The binder covers a largely helical surface of a bacterial ParB/Sulfiredoxin domain-containing protein, where aromatic and aliphatic side chains lie among charged ones. It is a 67-residue minibinder that lays two helices against this surface. All structures and outcomes here are computed predictions, and no affinity has been measured.

Target sequence: MALVDDVPLSKPTPVSVDLLDFDRENPRFTPDKEPENTSDQAIISQLNRTADLGELIQSLGFNGYIGIEPMIVYAANERLVVLEGNRRLAAIKCLRDKALAKECGVSTPDTLADEVLASFQNILVYRVADKDGAKNLIGFKHINGPQSWDAYAKALFAQRWLDTERVKPGGLSLSDIASRMGDKHDTLLRMVTAAYVIQQAENAGIYDLDERTKKSFSFSHLYTALSYTEFTTYLGMERPARTSDPIVDPVPPAKLEELRRLLKWLYGSKRDSVDPVIQTQAKDLNRLKAVIAHPAALRELTERGNLEDAVVTATPRSSLFASNIVASAATLKVSLETAADYDPEAQPELLEFAQSCSVRADSILAVMERKISKAEKK

Starting binder: SEEAFIKAMMMVLQAMQKAKEEYEANGGDENEEEYEKKMEALFKMFMAILKMFDEYMKKEKEEARRQ

Folding the sequences together gives this model.
Amino acid sequence: MALVDDVPLSKPTPVSVDLLDFDRENPRFTPDKEPENTSDQAIISQLNRTADLGELIQSLGFNGYIGIEPMIVYAANERLVVLEGNRRLAAIKCLRDKALAKECGVSTPDTLADEVLASFQNILVYRVADKDGAKNLIGFKHINGPQSWDAYAKALFAQRWLDTERVKPGGLSLSDIASRMGDKHDTLLRMVTAAYVIQQAENAGIYDLDERTKKSFSFSHLYTALSYTEFTTYLGMERPARTSDPIVDPVPPAKLEELRRLLKWLYGSKRDSVDPVIQTQAKDLNRLKAVIAHPAALRELTERGNLEDAVVTATPRSSLFASNIVASAATLKVSLETAADYDPEAQPELLEFAQSCSVRADSILAVMERKISKAEKK
Amino acid sequence: SEEAFIKAMMMVLQAMQKAKEEYEANGGDENEEEYEKKMEALFKMFMAILKMFDEYMKKEKEEARRQ
């Protein structure tokens, strides 16, 4: 039985909450020297001391878990270890286990609706290949609160130093420069490649460097994007050999319009009064990645500039259906609990909306039951 | 000299890295405005040195062509 093995890489997938474990190797959650021996109770107590779980627990206890933003996980020991979402996992575990919540000193509602409890059973996750595969996502989340000034300065410095070495007999490679800077070659390669991409765009007149000093500019958006095949393919970029130096003009001339679009999507344009289409790197960059990989969604984003609409087009319809059914159930639950407050004189049309919900729910259920019956027969 | 510029830029980068490490060690949120102001100042200093370096290297390249 390989339920963890059934979870595809890099695709949001609902999984049983029972497969999820805290990241016991994260020192922010596990102060002990022996992280594998740290109990769930100890981790939750630590999270509660540093990040007040109370508001989150009350919100989830009242509304249920909608889970639009996946938890970031990797597989270990036939389990899924949560790299991002440990606060949400802590709250869910406390809501599912009153004895655990009491041990952690966490207050939970006395009773939870069955639908709220059901909403905690299957959790949307985004599986990465290993712990290192998520480091940039997690690191950028912690860094991207403030501007990434040091990353851009570091990239520019290494770029300029390498430029001087390219013209010297026996000049230093980027690997040599990285060693002298105390950086890893792979990390610096991505940063310097991104710096060359920006320089190429500026020299071609397709992007204005001065807009990159604004508070919304984050250099890490570009160099994180360039670590994904979907973005490098969109730009027509070839991957350099691991030991080679970065390419001075990485984007082929035929792809400069694609470069212009990408920079505008990542960073916007103050001159053109256009906002970026991404707001948070971890969530929105992955969504943009999915859109770029999907031809119809890419056309829609290119023509209309609306990431949310393009994401819908790029989303497998089964994943969209699942998230919408869960969200609808939660909303109807709250409506049921407050139905006694209905005032027919205040909004007489509400009955028709309620009737429409009933008809649509019955139709959805009928479709689902036919598919279940068909699968059982052959 | 080229070495002097590279050393100066490296020192500013080290100051930026140190400031970032101190911010992260303190949990971040309450010091964010002070951290952003410090990083902006260091970044502006770095860019000024970088601009002078670029101009220096351009002059060195022009002198090499005349020889």

The binder's first helix runs along the target's Trp149, Ala153 and Phe157, while its second also reaches Leu156 and Arg160. Substitutions are always in the binder, and each design is compared with its parent, the best sequence so far.

## Design 1: Positions 20, 36 and 39

In Lys20→His + Glu36→Ser + Met39→Val, the original lysine forms a salt bridge with the target's Asp150, the methionine rests against that aspartate, and Glu36 has no steady partner. The combination is predicted to diminish binding. His20 and Ser36 only graze the target, and Val39 meets its Pro146 instead. Losing these Asp150 contacts may be the cost.

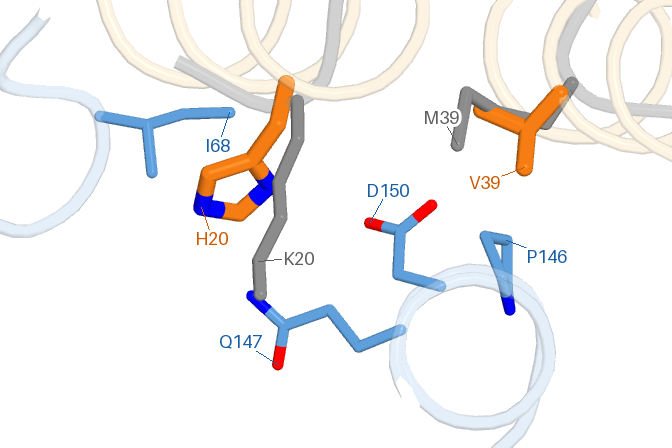
Lys20→His and Met39→Val near Pro146, Gln147 and Asp150, with old side chains gray, new ones orange and target residues blue. Dashes in these pictures mark polar contacts in a single prediction; the description keeps to bonds found in a majority of the models.

## Design 2: Positions 36, 43, 50 and 53

Glu36→Lys + Phe43→Trp + Leu50→Ala + Phe53→Asp changes a free glutamate and three interface residues. Phe43 touches the target's Trp149, Tyr152 and Ala153, Leu50 its Leu156 and Arg160, and Phe53 its Arg160 and Thr164. The design is predicted to destabilize the complex greatly. The binder shifts, with Trp43 keeping the same partners and Ala50 losing Leu156. Asp53 pairs with Arg160, but that salt bridge probably cannot repay the lost hydrophobic packing.

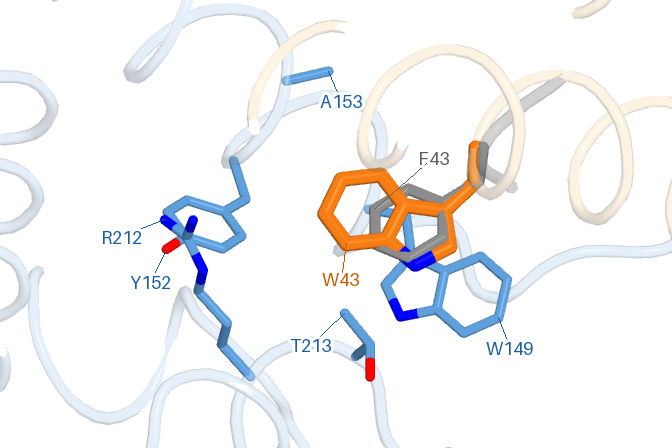
Phe43→Trp among the target's Trp149, Tyr152 and Ala153.

## Design 3: Positions 40 and 53

Glu40→Asn + Phe53→Met replaces a glutamate that brushes the target's Trp149 and the ring against its Arg160 and Thr164. Predicted binding is essentially unchanged. Both new residues touch those partners only lightly, suggesting that a ring at 53 is dispensable.

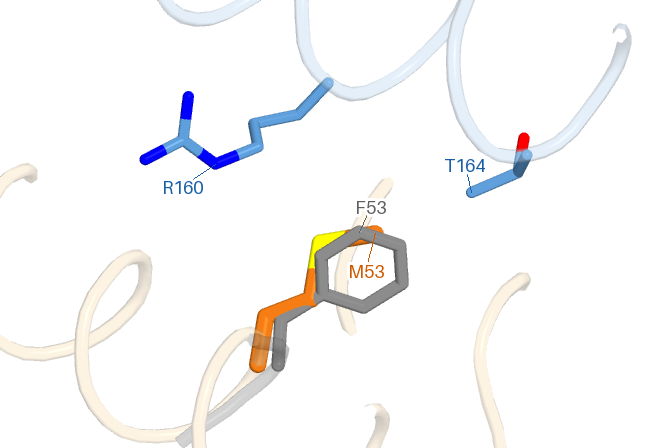
Phe53→Met beside the target's Arg160 and Thr164.

## Design 4: Positions 20, 40 and 46

Lys20→His + Glu40→Trp + Phe46→Tyr alters the Asp150 salt bridge, the light Trp149 contact, and a ring lying on the target's Ala153 and Phe157. Together they are predicted to diminish binding sharply. The binder cannot be placed reliably, so its contacts are unknown. A hydroxyl may be unwelcome in the nonpolar surroundings of position 46.

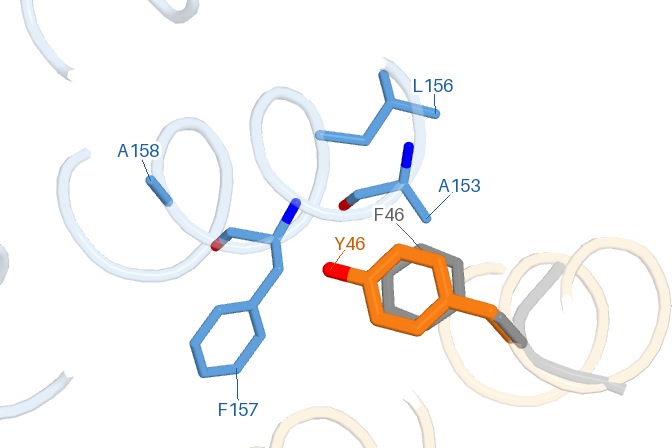
Phe46→Tyr laid onto the parent's pose, near the target's Ala153, Leu156 and Phe157.

## Design 5: Positions 2, 6, 20 and 53

Next is Glu2→Ala + Ile6→Lys + Lys20→Tyr + Phe53→Tyr. Glu2 pairs with the target's Lys168 but sits near its Glu165, Ile6 touches Phe157 and Trp161, Lys20 pairs with Asp150, and Phe53 meets Arg160 and Thr164. The complex is predicted to be about as stable as before. In a shifted pose, Lys6 retains Phe157, Tyr53 retains Arg160, and Tyr20 finds the target's His142 and Pro146, perhaps offsetting the lost salt bridges.

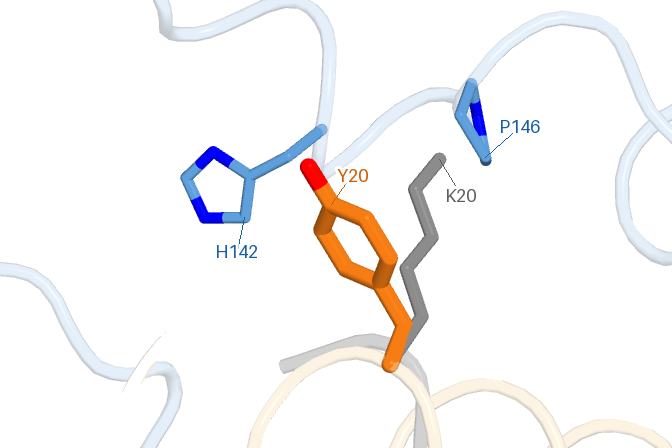
Lys20→Tyr with the target's His142 and Pro146.

## Design 6: Positions 2, 4, 43 and 53

Glu2→Ala + Ala4→Glu + Phe43→Tyr + Phe53→Tyr involves the Lys168 salt bridge, an alanine without target contacts, and the rings facing the target's Trp149 and Arg160. Predicted binding holds level. Tyr43 keeps Trp149 and Tyr152, though not Ala153, and Tyr53 keeps Arg160. Both positions seem to accept a hydroxyl, and Glu2 looks expendable.

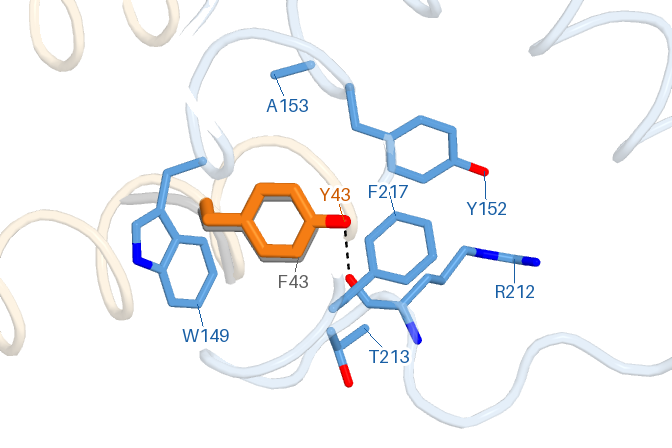
Phe43→Tyr near the target's Trp149, Tyr152, Arg212 and Thr213.

## Design 7: Positions 10 and 53

Met10→Trp + Phe53→Tyr changes a methionine on the target's Phe157 and the ring on its Arg160 and Thr164. The pair is predicted to boost binding, and this design becomes the parent. The pose adjusts and Glu2 leaves Lys168, while Trp10 spans both Phe157 and the target's Met181. Tyr53 has already appeared in neutral designs, so the broad indole is the likelier contributor, although it is not tested alone.

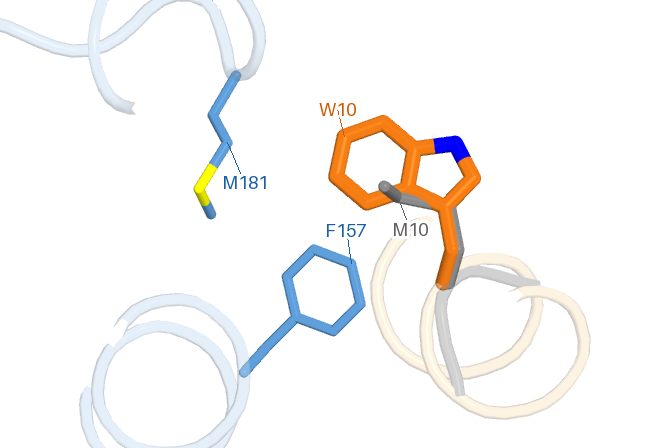
Met10→Trp with the target's Phe157 and Met181.

## Design 8: Positions 29, 32 and 46

In Asp29→Leu + Glu32→Leu + Phe46→Val, neither acid has a steady target contact, while Phe46 now touches the target's Ala153, Leu156 and Phe157. A large loss of complex stability is predicted. Val46 reaches only Ala153, and the binder's Met39 and Met47 lose contacts too. Valine is probably too short to fill the ring's space.

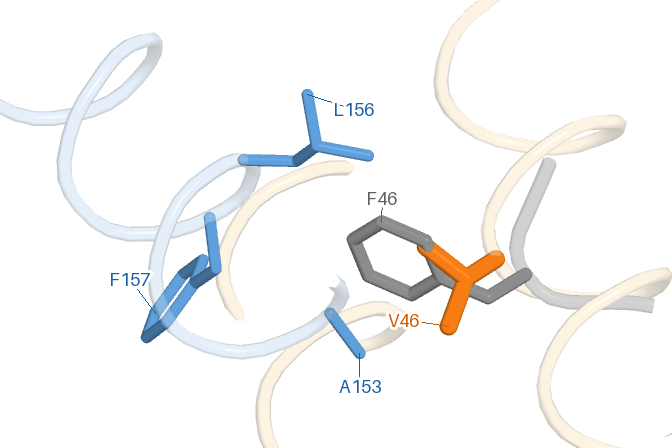
Phe46→Val facing the target's Ala153, Leu156 and Phe157.

## Design 9: Positions 30, 43 and 46

Glu30→Arg + Phe43→His + Phe46→Trp changes a loop residue clear of the target, the ring on its Trp149 and Tyr152, and the ring on its Ala153, Leu156 and Phe157. These are predicted to diminish binding severely, and no trustworthy pose emerges. Histidine may be too polar, tryptophan too bulky, or both.

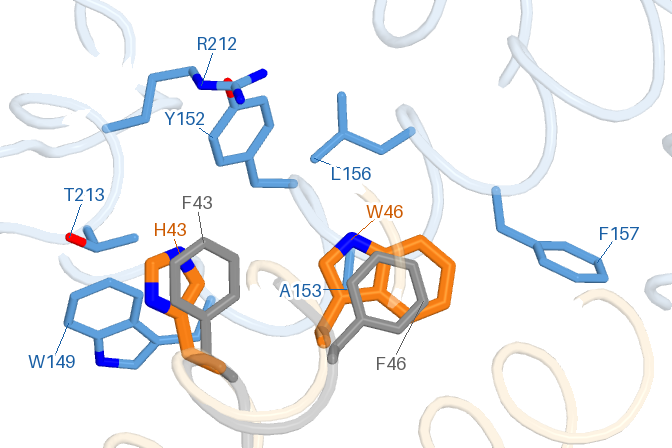
Phe43→His and Phe46→Trp laid onto the parent's pose, near the target's Trp149, Tyr152, Leu156 and Phe157.

## Design 10: Positions 46 and 50

Phe46→Ile + Leu50→Ile replaces neighbors that share the target's Leu156, with Leu50 also touching Arg160. The complex is predicted to be strongly destabilized. Ile50 keeps its partners, but Ile46 merely skims Ala153, and the shifted binder loses packing against the target's Asp150 and Lys154. The missing ring is the likelier cause, though β-branched residues also suit helices less well.

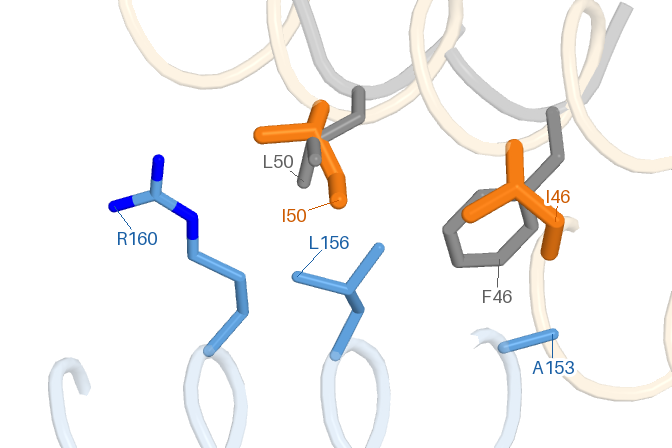
Phe46→Ile and Leu50→Ile with the target's Ala153, Leu156 and Arg160.

## Design 11: Positions 30 and 46

Glu30→Arg + Phe46→Leu again changes the free loop residue and the ring on the target's Ala153, Leu156 and Phe157. This too is predicted to diminish binding greatly. Arg30 stays clear of the target, and Leu46 holds only Ala153 as the binder moves. Leucine favors helices, so the trouble at 46 appears to be shape and reach.

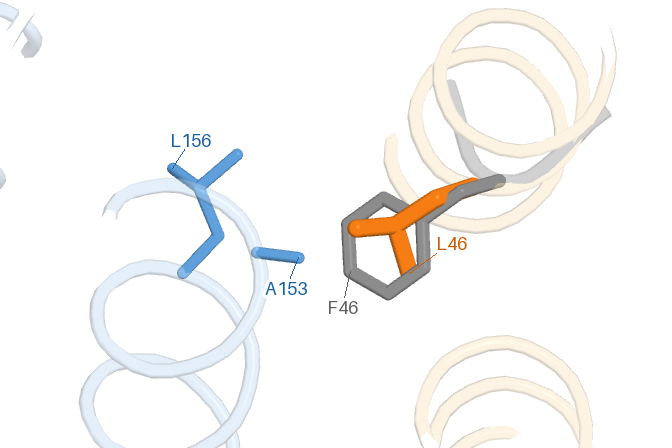
Phe46→Leu near the target's Ala153 and Leu156.

## Design 12: Positions 9 and 43

Met9→Phe + Phe43→His alters a methionine on the target's Phe157 and the ring against its Trp149 and Tyr152. The pair is predicted to destabilize the complex markedly, and the binder's position is uncertain. Both His43 designs fare this way, hinting that a small polar ring suits this aromatic patch poorly, but Phe9 could also crowd the interface.

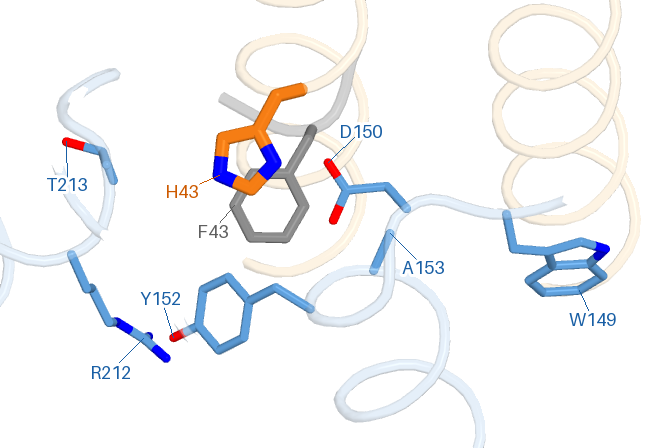
Phe43→His near the target's Trp149, Tyr152 and Ala153.

## Design 13: Positions 16 and 54

In Met16→Ile + Asp54→Leu, the methionine spans the target's Trp149, Asp150 and Ala153, and the aspartate pairs with its Arg160. Predicted binding falls steeply. The pose shifts, Ile16 retains only Asp150, and Leu54 has no steady contact. Either the reduced packing or the lost salt bridge could be responsible.

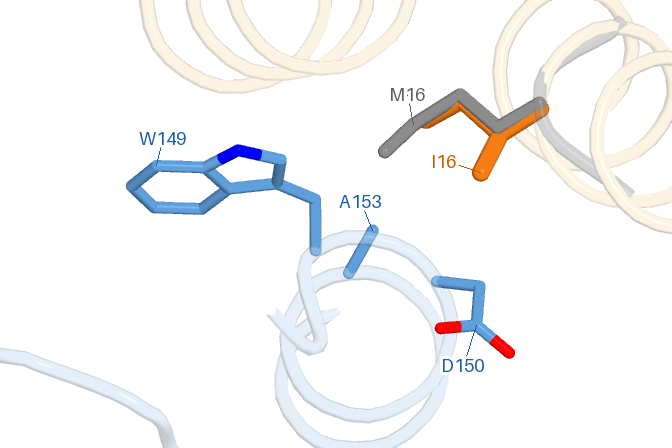
Met16→Ile beside the target's Trp149, Asp150 and Ala153.

## Design 14: Positions 17, 40 and 47

Gln17→Phe + Glu40→Ala + Met47→Ile replaces a glutamine grazing the target's Lys154, a glutamate now resting on Trp149, and a methionine on Leu156 and Arg212. The set is predicted to diminish binding. In the altered pose, Phe17 lies against the target's Asp150 and Lys154, but Ala40 and Ile47 hardly reach their partners. Those losses plausibly outweigh a ring added over charged residues.

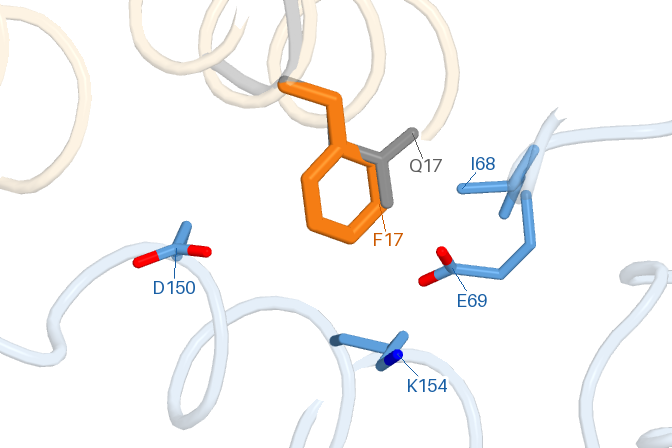
Gln17→Phe with the target's Asp150 and Lys154.

## Design 15: Positions 16, 36 and 40

Met16→Phe + Glu36→Gln + Glu40→Leu changes the methionine on the target's Trp149, Asp150 and Ala153, a free glutamate, and the glutamate on Trp149. The trio is predicted to stabilize the complex and becomes the parent. The binder resettles, with Phe16 and Leu40 keeping their predecessors' partners and Gln36 brushing the target's Gln147 and Trp149. More hydrophobic cover for Trp149 is a reasonable explanation, though no single substitution can be credited.

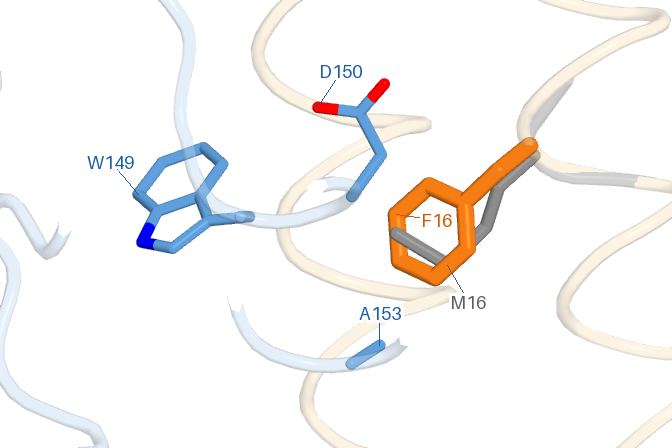
Met16→Phe against the target's Trp149, Asp150 and Ala153.

## Design 16: Positions 32, 36, 43 and 48

In Glu32→Tyr + Gln36→Glu + Phe43→Tyr + Ala48→Phe, positions 32 and 48 start without steady contacts, Gln36 brushes the target's Gln147 and Trp149, and Phe43 touches its Trp149, Tyr152 and Thr213. The combination is predicted to boost binding and is kept.

In the shifted pose, Tyr43 hydrogen-bonds to the backbone of the target's Arg212, and the restored Glu36 forms a salt bridge with its Lys215. The binder's Tyr35 and Met39 settle against the target's Pro146, which Tyr32 grazes, while Phe48 makes no steady contact. Engaging the loop around Arg212 may explain the gain. Tyr43 and Glu36 were both present in neutral design 6 without these bonds, so their value probably depends on the surrounding sequence and pose.

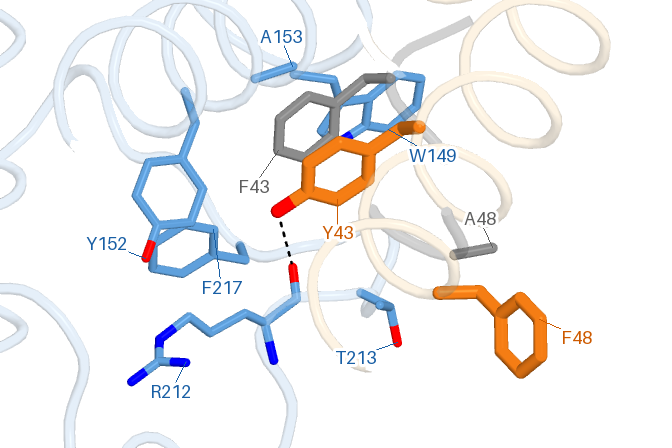
Phe43→Tyr and Ala48→Phe, with the target's Trp149, Tyr152, Arg212 and Thr213.

## What the predictions favor

Design 16 is the best overall, with a confidently modelled interface and much stronger predicted binding than the start. It carries Met10→Trp + Met16→Phe + Glu32→Tyr + Glu40→Leu + Phe43→Tyr + Ala48→Phe + Phe53→Tyr.

Final binder: SEEAFIKAMWMVLQAFQKAKEEYEANGGDENYEEYEKKMLALYKMFMFILKMYDEYMKKEKEEARRQ

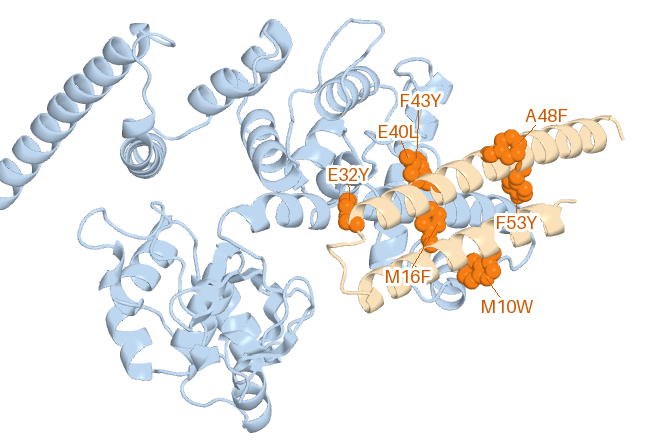
The final complex, with the target pale blue, the binder pale orange and side chains that differ from the start shown as orange spheres.

The predictions favor broad hydrophobic cover of the target from Trp149 to Phe157. The binder's Phe46 is the clearest preference, since every design replacing it does far worse, albeit always alongside other substitutions. Leu13, Met47 and Leu50 complete that core. Favored designs also place tryptophan at 10 to reach the target's Met181, and phenylalanine at 16 and leucine at 40 against its Trp149.

Around this core, the predictions favor polar groups with definite target partners: Tyr43 with the Arg212 backbone, Glu36 with Lys215, and Asp54 with Arg160. Binder positions 2, 6 and 53 appear more forgiving. The choices to avoid, judging from the combinations tried, are anything but phenylalanine at 46, histidine at 20 or 43, and shorter or β-branched side chains that give up packing at 16, 47 or 50.